Substitutions in a nanobody designed against a Nostocales von Hippel-Lindau beta domain protein

The target was a von Hippel-Lindau disease tumour suppressor beta domain-containing protein from Nostocales.

Target sequence: MLKFTHFNLAIISSTWLSCTISAGVPAANAQSKQCESEFVSISRSGKIATEITFINQRNASVRLYWLDYSGQRKFYALIAPSNRITQSTYVTHPWVITDSKNNCLGVYYPDGQPRIVEIL

Starting nanobody, numbered sequentially like the target: QVQLQESGGGLVQAGGSLRLSCAKSGRTFRRTKYGWFRQAPGKEREFVAAINWASGSTNYADSVKGRFTILRDKGMNTAYLQMNSLEPEDTAVYYCAALDLYLSSGTVTLFWGQGTQVTVSS

This is the structural model for those sequences.
Amino acid sequence: MLKFTHFNLAIISSTWLSCTISAGVPAANAQSKQCESEFVSISRSGKIATEITFINQRNASVRLYWLDYSGQRKFYALIAPSNRITQSTYVTHPWVITDSKNNCLGVYYPDGQPRIVEIL
Amino acid sequence: QVQLQESGGGLVQAGGSLRLSCAKSGRTFRRTKYGWFRQAPGKEREFVAAINWASGSTNYADSVKGRFTILRDKGMNTAYLQMNSLEPEDTAVYYCAALDLYLSSGTVTLFWGQGTQVTVSS
């Protein structure tokens, strides 16, 4: 149960509240939020088969994991720099890419069409 | 009914260590994940670490890798977060979370603790 302490209905002038708030470090924040989703991600029985391709554009190897029906990482492949792997899968099956120290770099659900993911 | 209770928070100097505990009352299923999240004032809640109960597999946010360790004790039905080399930016309310999967129904249930304050002074 989420706890909410306040809802403000204050009417502030129609001038847009300035969004001159400097955006946080976008790449780190976006990646962190994507990896936050791993906690609630699990595979469900697949009905829509598809493919997902991971292209490693980093200078170091990355690790590819399937999140199984318990949400546990199951190792599938090491992807060397500049290499790619195409994985047959289902739209309801999330995948995790990690660095060599098993830090999450991203969590990915396949699409109903073949999907290409570039790992930067 | 499942309840999570955090403990071990407090005030510590930079460079110091704390260990947080998260005790889960009620039944623990084979397919349970424990996680730690934190929320600093004015920021969104963020992921810190997680552990799969059965396998012991862990994962960590980049900002804590190498400094924090999540552990489990099956006998005590407790997850821990060992926090070393604490920095002022680690100051936050730390929340324990548990995710249970019931295989027969496919139901996923997420439980949150009430939070424990960690304050790191310079």
């Amino acid at each position: 149960m989420l706890k909410f302490t306040h809802f403000n209905l204050a009417i502030i002038s129609s001038t847009w509240l300035s969004c001159t708030i400097s955006a946080g470090v976008p790449a780190a924040n976006a990646q962190s939020k994507q990896c936050e989703s791993e906690f609630v991600s699990i595979s469900r029985s697949g009905k829509i088969a598809t493919e997902i391709t991971f292209i490693n554009q980093r200078n170091a190897s990355v690790r590819l994991y399937w999140l199984d029906y318990s949400g546990q990482r199951k190792f599938y492949a090491l992807i060397a720099p500049s290499n790619r792997i195409t994985q047959s899968t289902y739209v309801t099956h999330p995948w995790v890419i990690t660095d060599s120290k098993n830090n999450c770099l991203g969590v990915y659900y396949p699409d109903g069409q073949p999907r290409i993911v570039e790992i930067l | 009914q499942v309840q999570l209770q955090e403990s071990g928070g407090g005030l510590v100097q930079a460079g110091g260590s704390l260990r947080l505990s998260c005790a889960k009352s009620g039944r623990t299923f084979r397919r349970t994940k424990y996680g730690w999240f934190r929320q600093a004032p004015g920021k969104e809640r963020e992921f810190v670490a997680a552990i799969n109960w059965a396998s012991g597999s862990t994962n960590y946010a980049d900002s804590v890798k190498g400094r924090f360790t999540i552990l489990r004790d099956k006998g005590m039905n407790t997850a821990y977060l060992q926090m070393n080399s604490l920095e002022p930016e680690d100051t936050a309310v730390y929340y324990c979370a548990a995710l249970d999967l019931y295989l027969s129904s496919g139901t996923v249930t997420l439980f949150w603790g009430q939070g424990t304050q960690v304050t790191v002074s310079s």

All structures and binding effects described here were predicted by computation, and none was measured.

Trial 1 introduced L110E in CDR3, and predicted affinity was essentially unchanged. Neither design could be placed reliably on the target, so there were no contacts to interpret. The starting nanobody remained the incumbent, the best design so far.

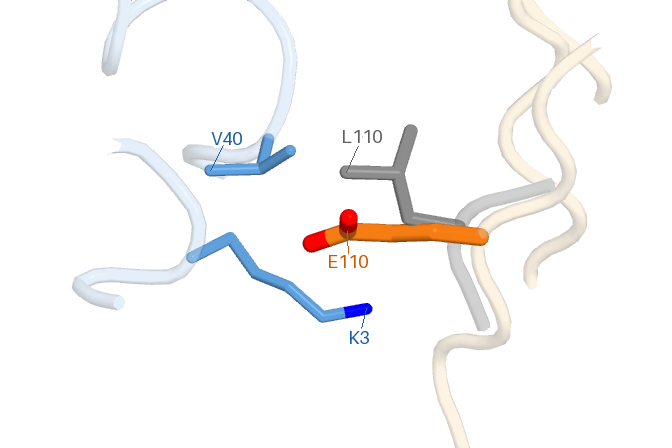
L110E near target K3 and V40, with the old binder overlaid on the new pose, the old side chain gray, the new one orange and target residues blue. These views use one predicted model apiece and draw its polar contacts as dashes; the text follows the consensus of the predictions, so the two can differ.

Trial 2 tested N52G in CDR2, which was predicted to strengthen binding. The nanobody now had a defined pose, with G52 grazing target Q72. Removing the side chain may have let the loop settle, although so faint a contact explained little. N52G was carried forward.

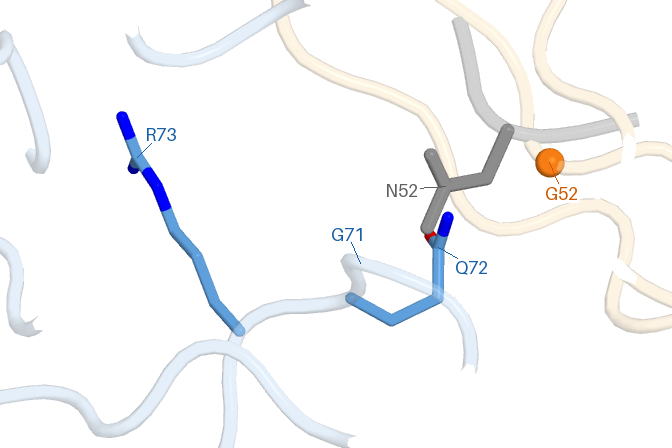
N52G with target G71, Q72 and R73.

In trial 3, L99F in CDR3 lowered predicted affinity. Leucine lay against the hydrophobic target residues F39 and V40, and phenylalanine kept both while also reaching I42. The rigid ring may have fitted less well despite its wider reach. L99 was retained.

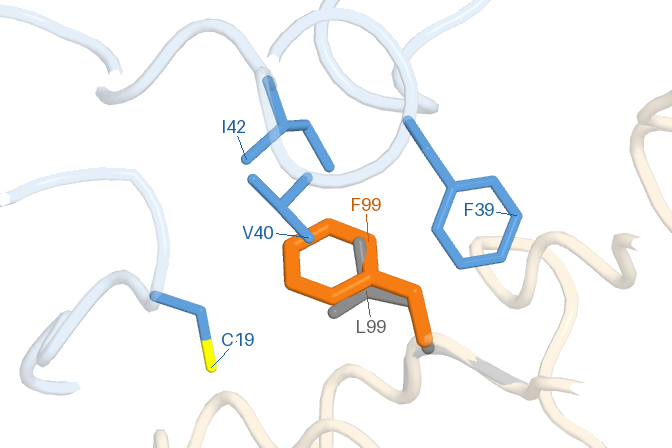
L99F with target F39, V40 and I42, the old binder overlaid on the new pose.

Trial 4 combined Y34M in CDR1 with A54S and S55Y in CDR2, and computed binding went up. Where S55 had only brushed target Q72, Y55 rested against it and hydrogen-bonded to it through its own backbone. S54 came lightly against target S70 and Q72, where alanine had no consistent contact, and M34 stayed as marginal to target F39 as tyrosine had been.

The pose also shifted. Binder T32 met target I42, F47 met target C35, and S57 hydrogen-bonded to target Q72, while binder R31 and L101 left target S70 and I42, respectively. The larger surface of Y55 plausibly helped, but its share could not be separated. All three substitutions were kept.

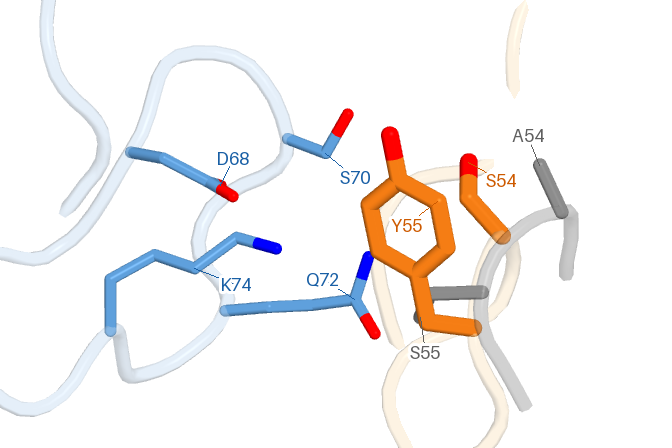
S55Y and A54S with target D68, S70, Q72 and K74.

Trial 5 made T32V in CDR1, G52N and L99F, which together gave a higher predicted affinity. V32 kept threonine's contact with target I42 but not with S70. The restored N52 hydrogen-bonded to the backbone of target S70, and F99 again extended to I42. Binder Y55 exchanged its backbone bond to target Q72 for a hydrogen bond to D68 and contact with S70. Binder K33 lost its bond to the target F39 backbone, and N59 drew away from target R73.

This variant became the incumbent. Since L99F alone had been unfavorable, the gain may have come from the other substitutions. Asparagine at 52 was evidently acceptable in the remodelled CDR2.

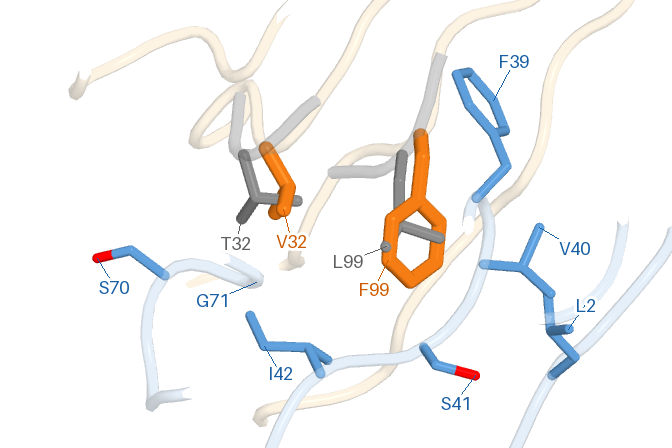
L99F and T32V with target F39, V40, I42 and S70.

Trial 6 introduced N59I in CDR2 with F99L, L101I and V108L in CDR3. The set was predicted to strengthen binding. I59 lay against target R73, whose long aliphatic stem can suit a hydrophobic neighbor, whereas asparagine had only skimmed E38 and R73. L99 gave up target I42 but held F39 and V40. L108 made firm contact with I42 in place of valine's faint contacts with I42 and R44, and I101 newly grazed I42. Binder K33 regained its bond to the target F39 backbone. Better hydrophobic fit was a likely explanation, though no substitution was isolated, and all four were carried forward.

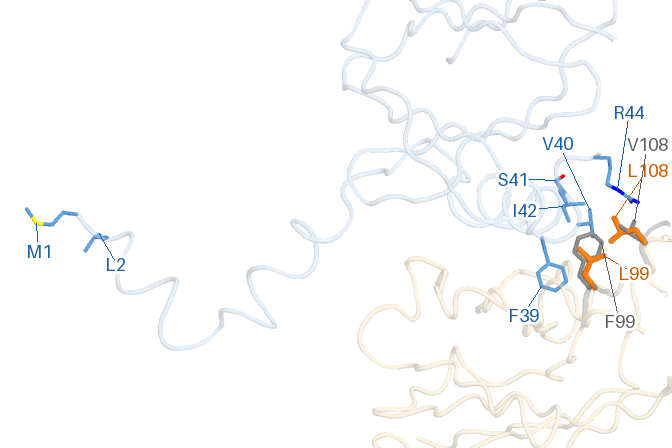
F99L and V108L with target F39, V40, I42 and R44.

In trial 7, S54G left computed binding about where it was. The slight contact of S54 with target S70 disappeared, as did that of binder Y55 with S70. Neither appeared to matter much, and the incumbent stood.

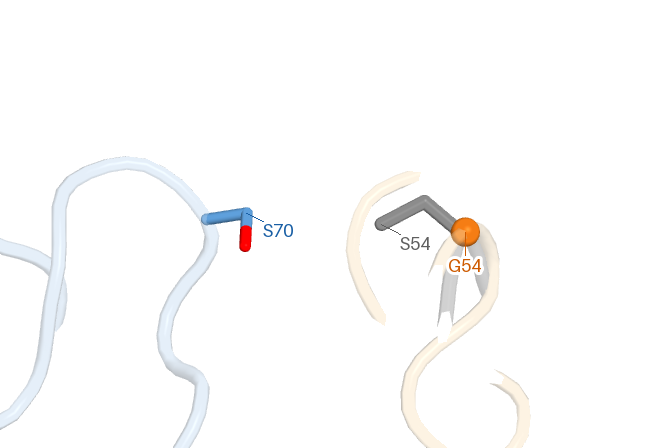
S54G with target S70.

Trial 8 tested L110S, with no appreciable effect on predicted affinity. Leucine had rested on target F39 and V40, while serine made no lasting contact. This hydrophobic contact therefore seemed dispensable, although L110 stayed in the design.

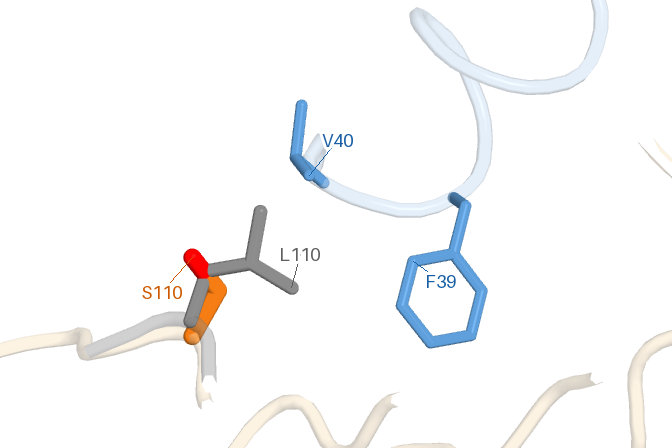
L110S with target F39 and V40.

Trial 9 introduced L99R, and computed binding fell sharply. The variant no longer had a reliable pose. Arginine would put a long, charged side chain where leucine met target F39 and V40, and burying that charge was probably costly. The substitution was discarded.

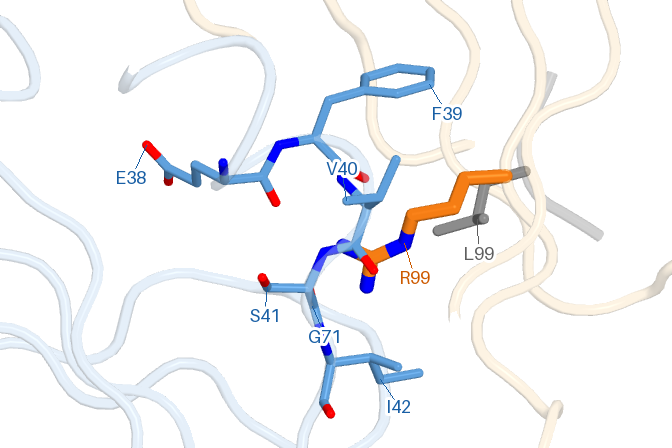
L99R with target F39, V40 and I42, the variant overlaid on the earlier pose.

Trial 10 combined R30T in CDR1, N52L, Y55N and G106Q in CDR3. Predicted affinity was much lower. Y55 had hydrogen-bonded to target D68 and K74 and lain against S70, Q72 and K74, but N55 offered only a hydrogen bond to Q72. L52, lacking a polar side chain, traded the bond to the target S70 backbone for contact with G71 and Q72. T30 lost arginine's light contacts with target I42, Y69 and S70, while Q106 preserved the backbone bond to target R44. The CDR2 losses were the most likely cause, though they were not tested separately. The incumbent was retained.

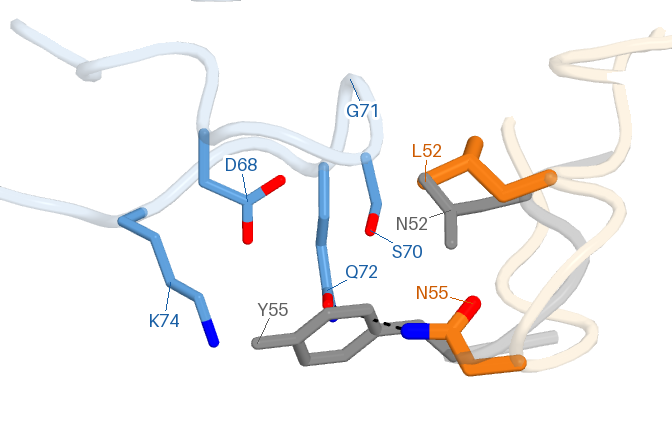
Y55N and N52L with target D68, S70, G71, Q72 and K74.

In trial 11, S57A, L99V and G106L were together predicted to weaken binding greatly. Without the serine hydroxyl, A57 lost the hydrogen bond to target Q72. V99 still met target F39 and V40, and L106 still bonded to R44 through its backbone. Elsewhere, binder K33 lost its bond to the target S41 backbone, F47 left target C35, and Y55 lost its bond to target D68. These scattered losses suggested a loosened interface that could not be traced to one substitution, and none was kept.

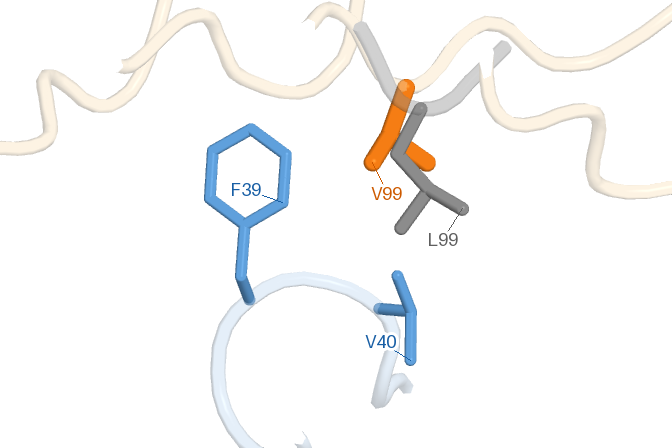
L99V with target F39 and V40.

Trial 12 made R30H, N52D and G106H, and computed binding dropped steeply. No dependable pose remained. Aspartate cannot donate a hydrogen bond as the N52 amide probably did to the target S70 backbone, but either histidine might also have contributed. The variant was set aside.

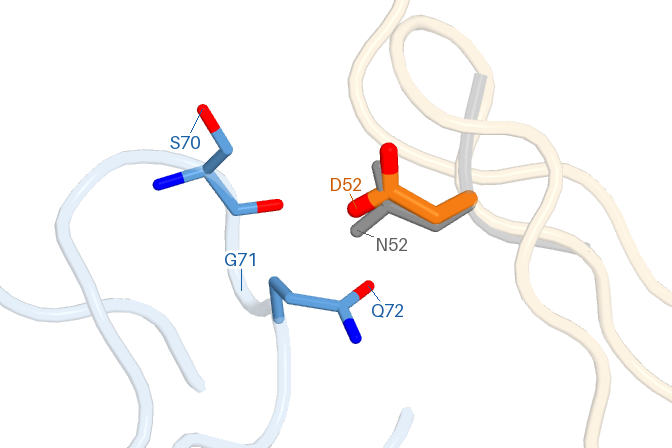
N52D with target S70, G71 and Q72, the variant overlaid on the earlier pose.

Trial 13 tested T107E in CDR3, and predicted affinity was higher. Neither threonine nor glutamate touched the target consistently, so the contacts did not explain the gain. An effect on loop conformation or longer-range electrostatics was possible. The variant became the incumbent.

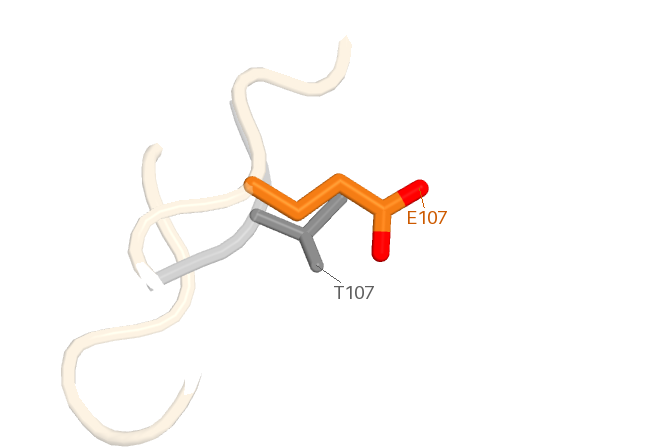
T107E with the old binder overlaid on the new pose and no target residue near enough to draw.

Trial 14 combined K33R in CDR1, I59N and S105T in CDR3, and computed binding went down. R33 kept lysine's hydrogen bonds to the backbone of target E38, F39 and S41 and added one to G71. Binder R30 and N52 gained bonds to the backbone of target Y69 and G71, respectively, and V32 gained contact with target I42. However, N59 only brushed target E38 and R73, and binder Y55 lost its bond to target D68 and its close fit against K74. Position 105 stayed out of contact. The losses at 55 and 59 may have outweighed the new hydrogen bonds, and the incumbent was unchanged.

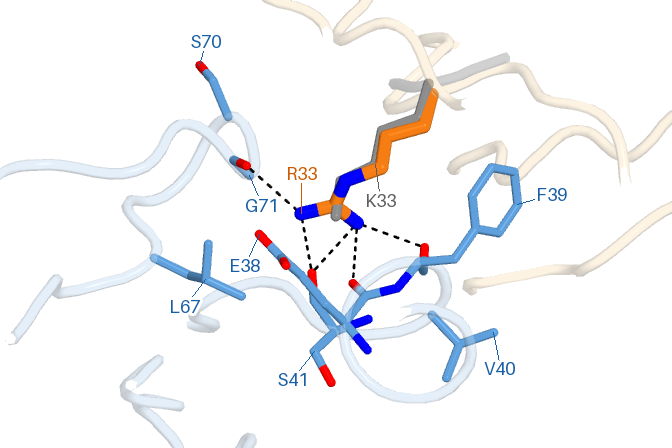
K33R with target E38, F39, S41 and G71.

In trial 15, G35R in CDR1, N52K and S57N gave a far lower predicted affinity. The nanobody could not be positioned with confidence. G35 had sat just within reach of target F39, perhaps leaving no room for arginine, and the other substitutions replaced residues that hydrogen-bonded to target S70 and Q72. Any of these could have been responsible, and all were dropped.

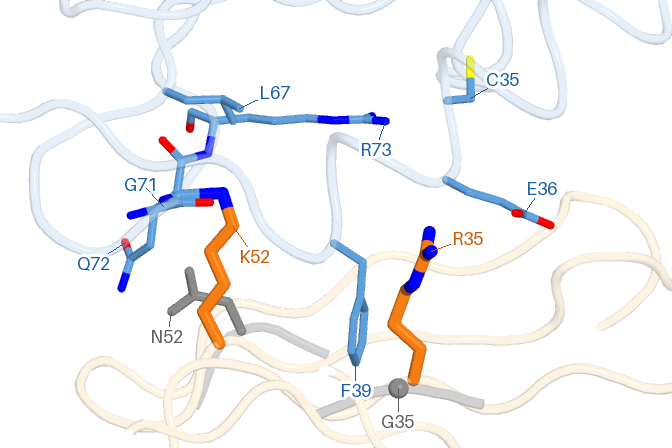
N52K and G35R with target C35, E36, F39, G71 and Q72.

Trial 16 introduced L110Y, which was predicted to weaken binding severely. Tyrosine lay against target F39 and V40 as leucine had, but the pose shifted, and binder V32 gained contact with target I42. Given that serine had been tolerated, excess bulk seemed the likeliest problem. L110 was retained.

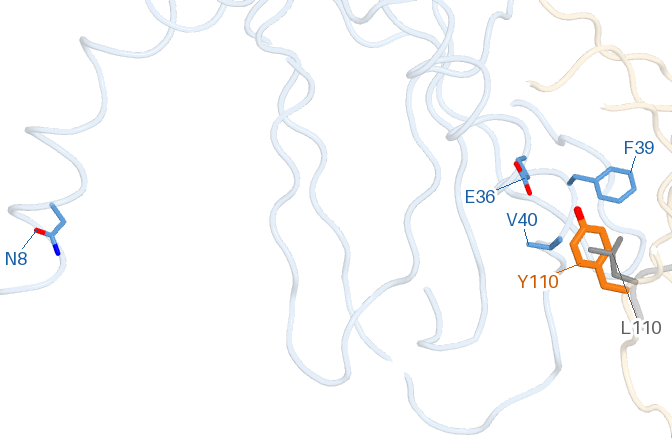
L110Y with target N8, E36, F39 and V40.

Trial 17 made S57A, I101L and L108V, and predicted affinity was lower. A57 merely grazed target Q72 instead of hydrogen-bonding to it. L101 lost the light contact with target I42, and the shorter V108 only skimmed I42 and R44. Binder V32 gained contact with I42, but Y55 lost both its hydrogen bond and its close contact with target K74. Weaker contacts in both loops probably contributed, and the variant was not kept.

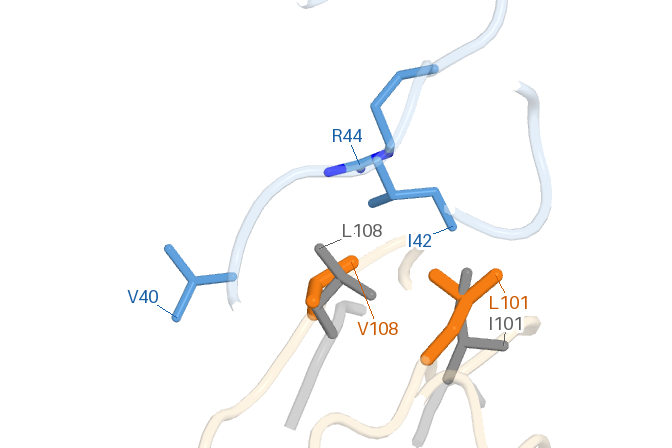
L108V and I101L with target V40, I42 and R44.

The best design overall came from trial 13. It carried T32V, Y34M, A54S, S55Y, N59I, L101I, T107E and V108L, had a confidently modelled interface, and had a far higher predicted affinity than the start.

Final sequence: QVQLQESGGGLVQAGGSLRLSCAKSGRTFRRVKMGWFRQAPGKEREFVAAINWSYGSTIYADSVKGRFTILRDKGMNTAYLQMNSLEPEDTAVYYCAALDIYLSSGELTLFWGQGTQVTVSS

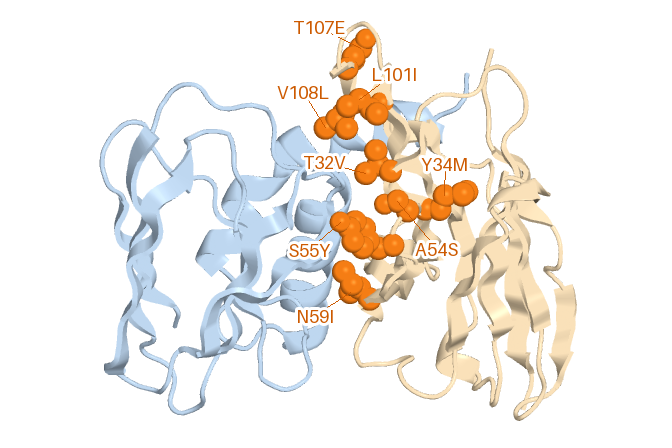
The final complex, with the target pale blue, the binder pale orange and side chains that differ from the start as orange spheres.

Against this target, the predictions favored medium-sized aliphatic side chains over the hydrophobic patch of F39, V40 and I42. Leucine suited binder position 99, and L108 covered target I42. Binder A97, A50 and F37 also lay against target F39, while K33 bonded to the backbone of target E38, F39 and S41. Position 110 accepted leucine or serine. Arginine at 99 and tyrosine at 110 were strongly disfavored, and phenylalanine at 99 was unfavorable when tested alone.

Along target residues 68 to 74, the predictions favored hydrogen-bonding groups supported by nonpolar contact: binder Y55 reaching target D68 and K74, N52 at the S70 backbone, S57 at Q72, and I59 against R73. The evidence here came mostly from combined substitutions. Every variant that replaced Y55, S57 or G106 had lower predicted affinity, as did those with leucine, aspartate or lysine at 52. Glutamate was favored at 107 without an evident contact.

The framework contacts were never varied, so their importance remained untested. They included salt bridges from binder R45 to target E36 and from D62 to target K101, and contacts of binder F47 with target S32 and C35, K65 with target K101 and N103, and W112 with target F4. Overall, the predictions favored preserving the CDR2 hydrogen bonds and covering the hydrophobic patch without crowding it or burying a charge against it.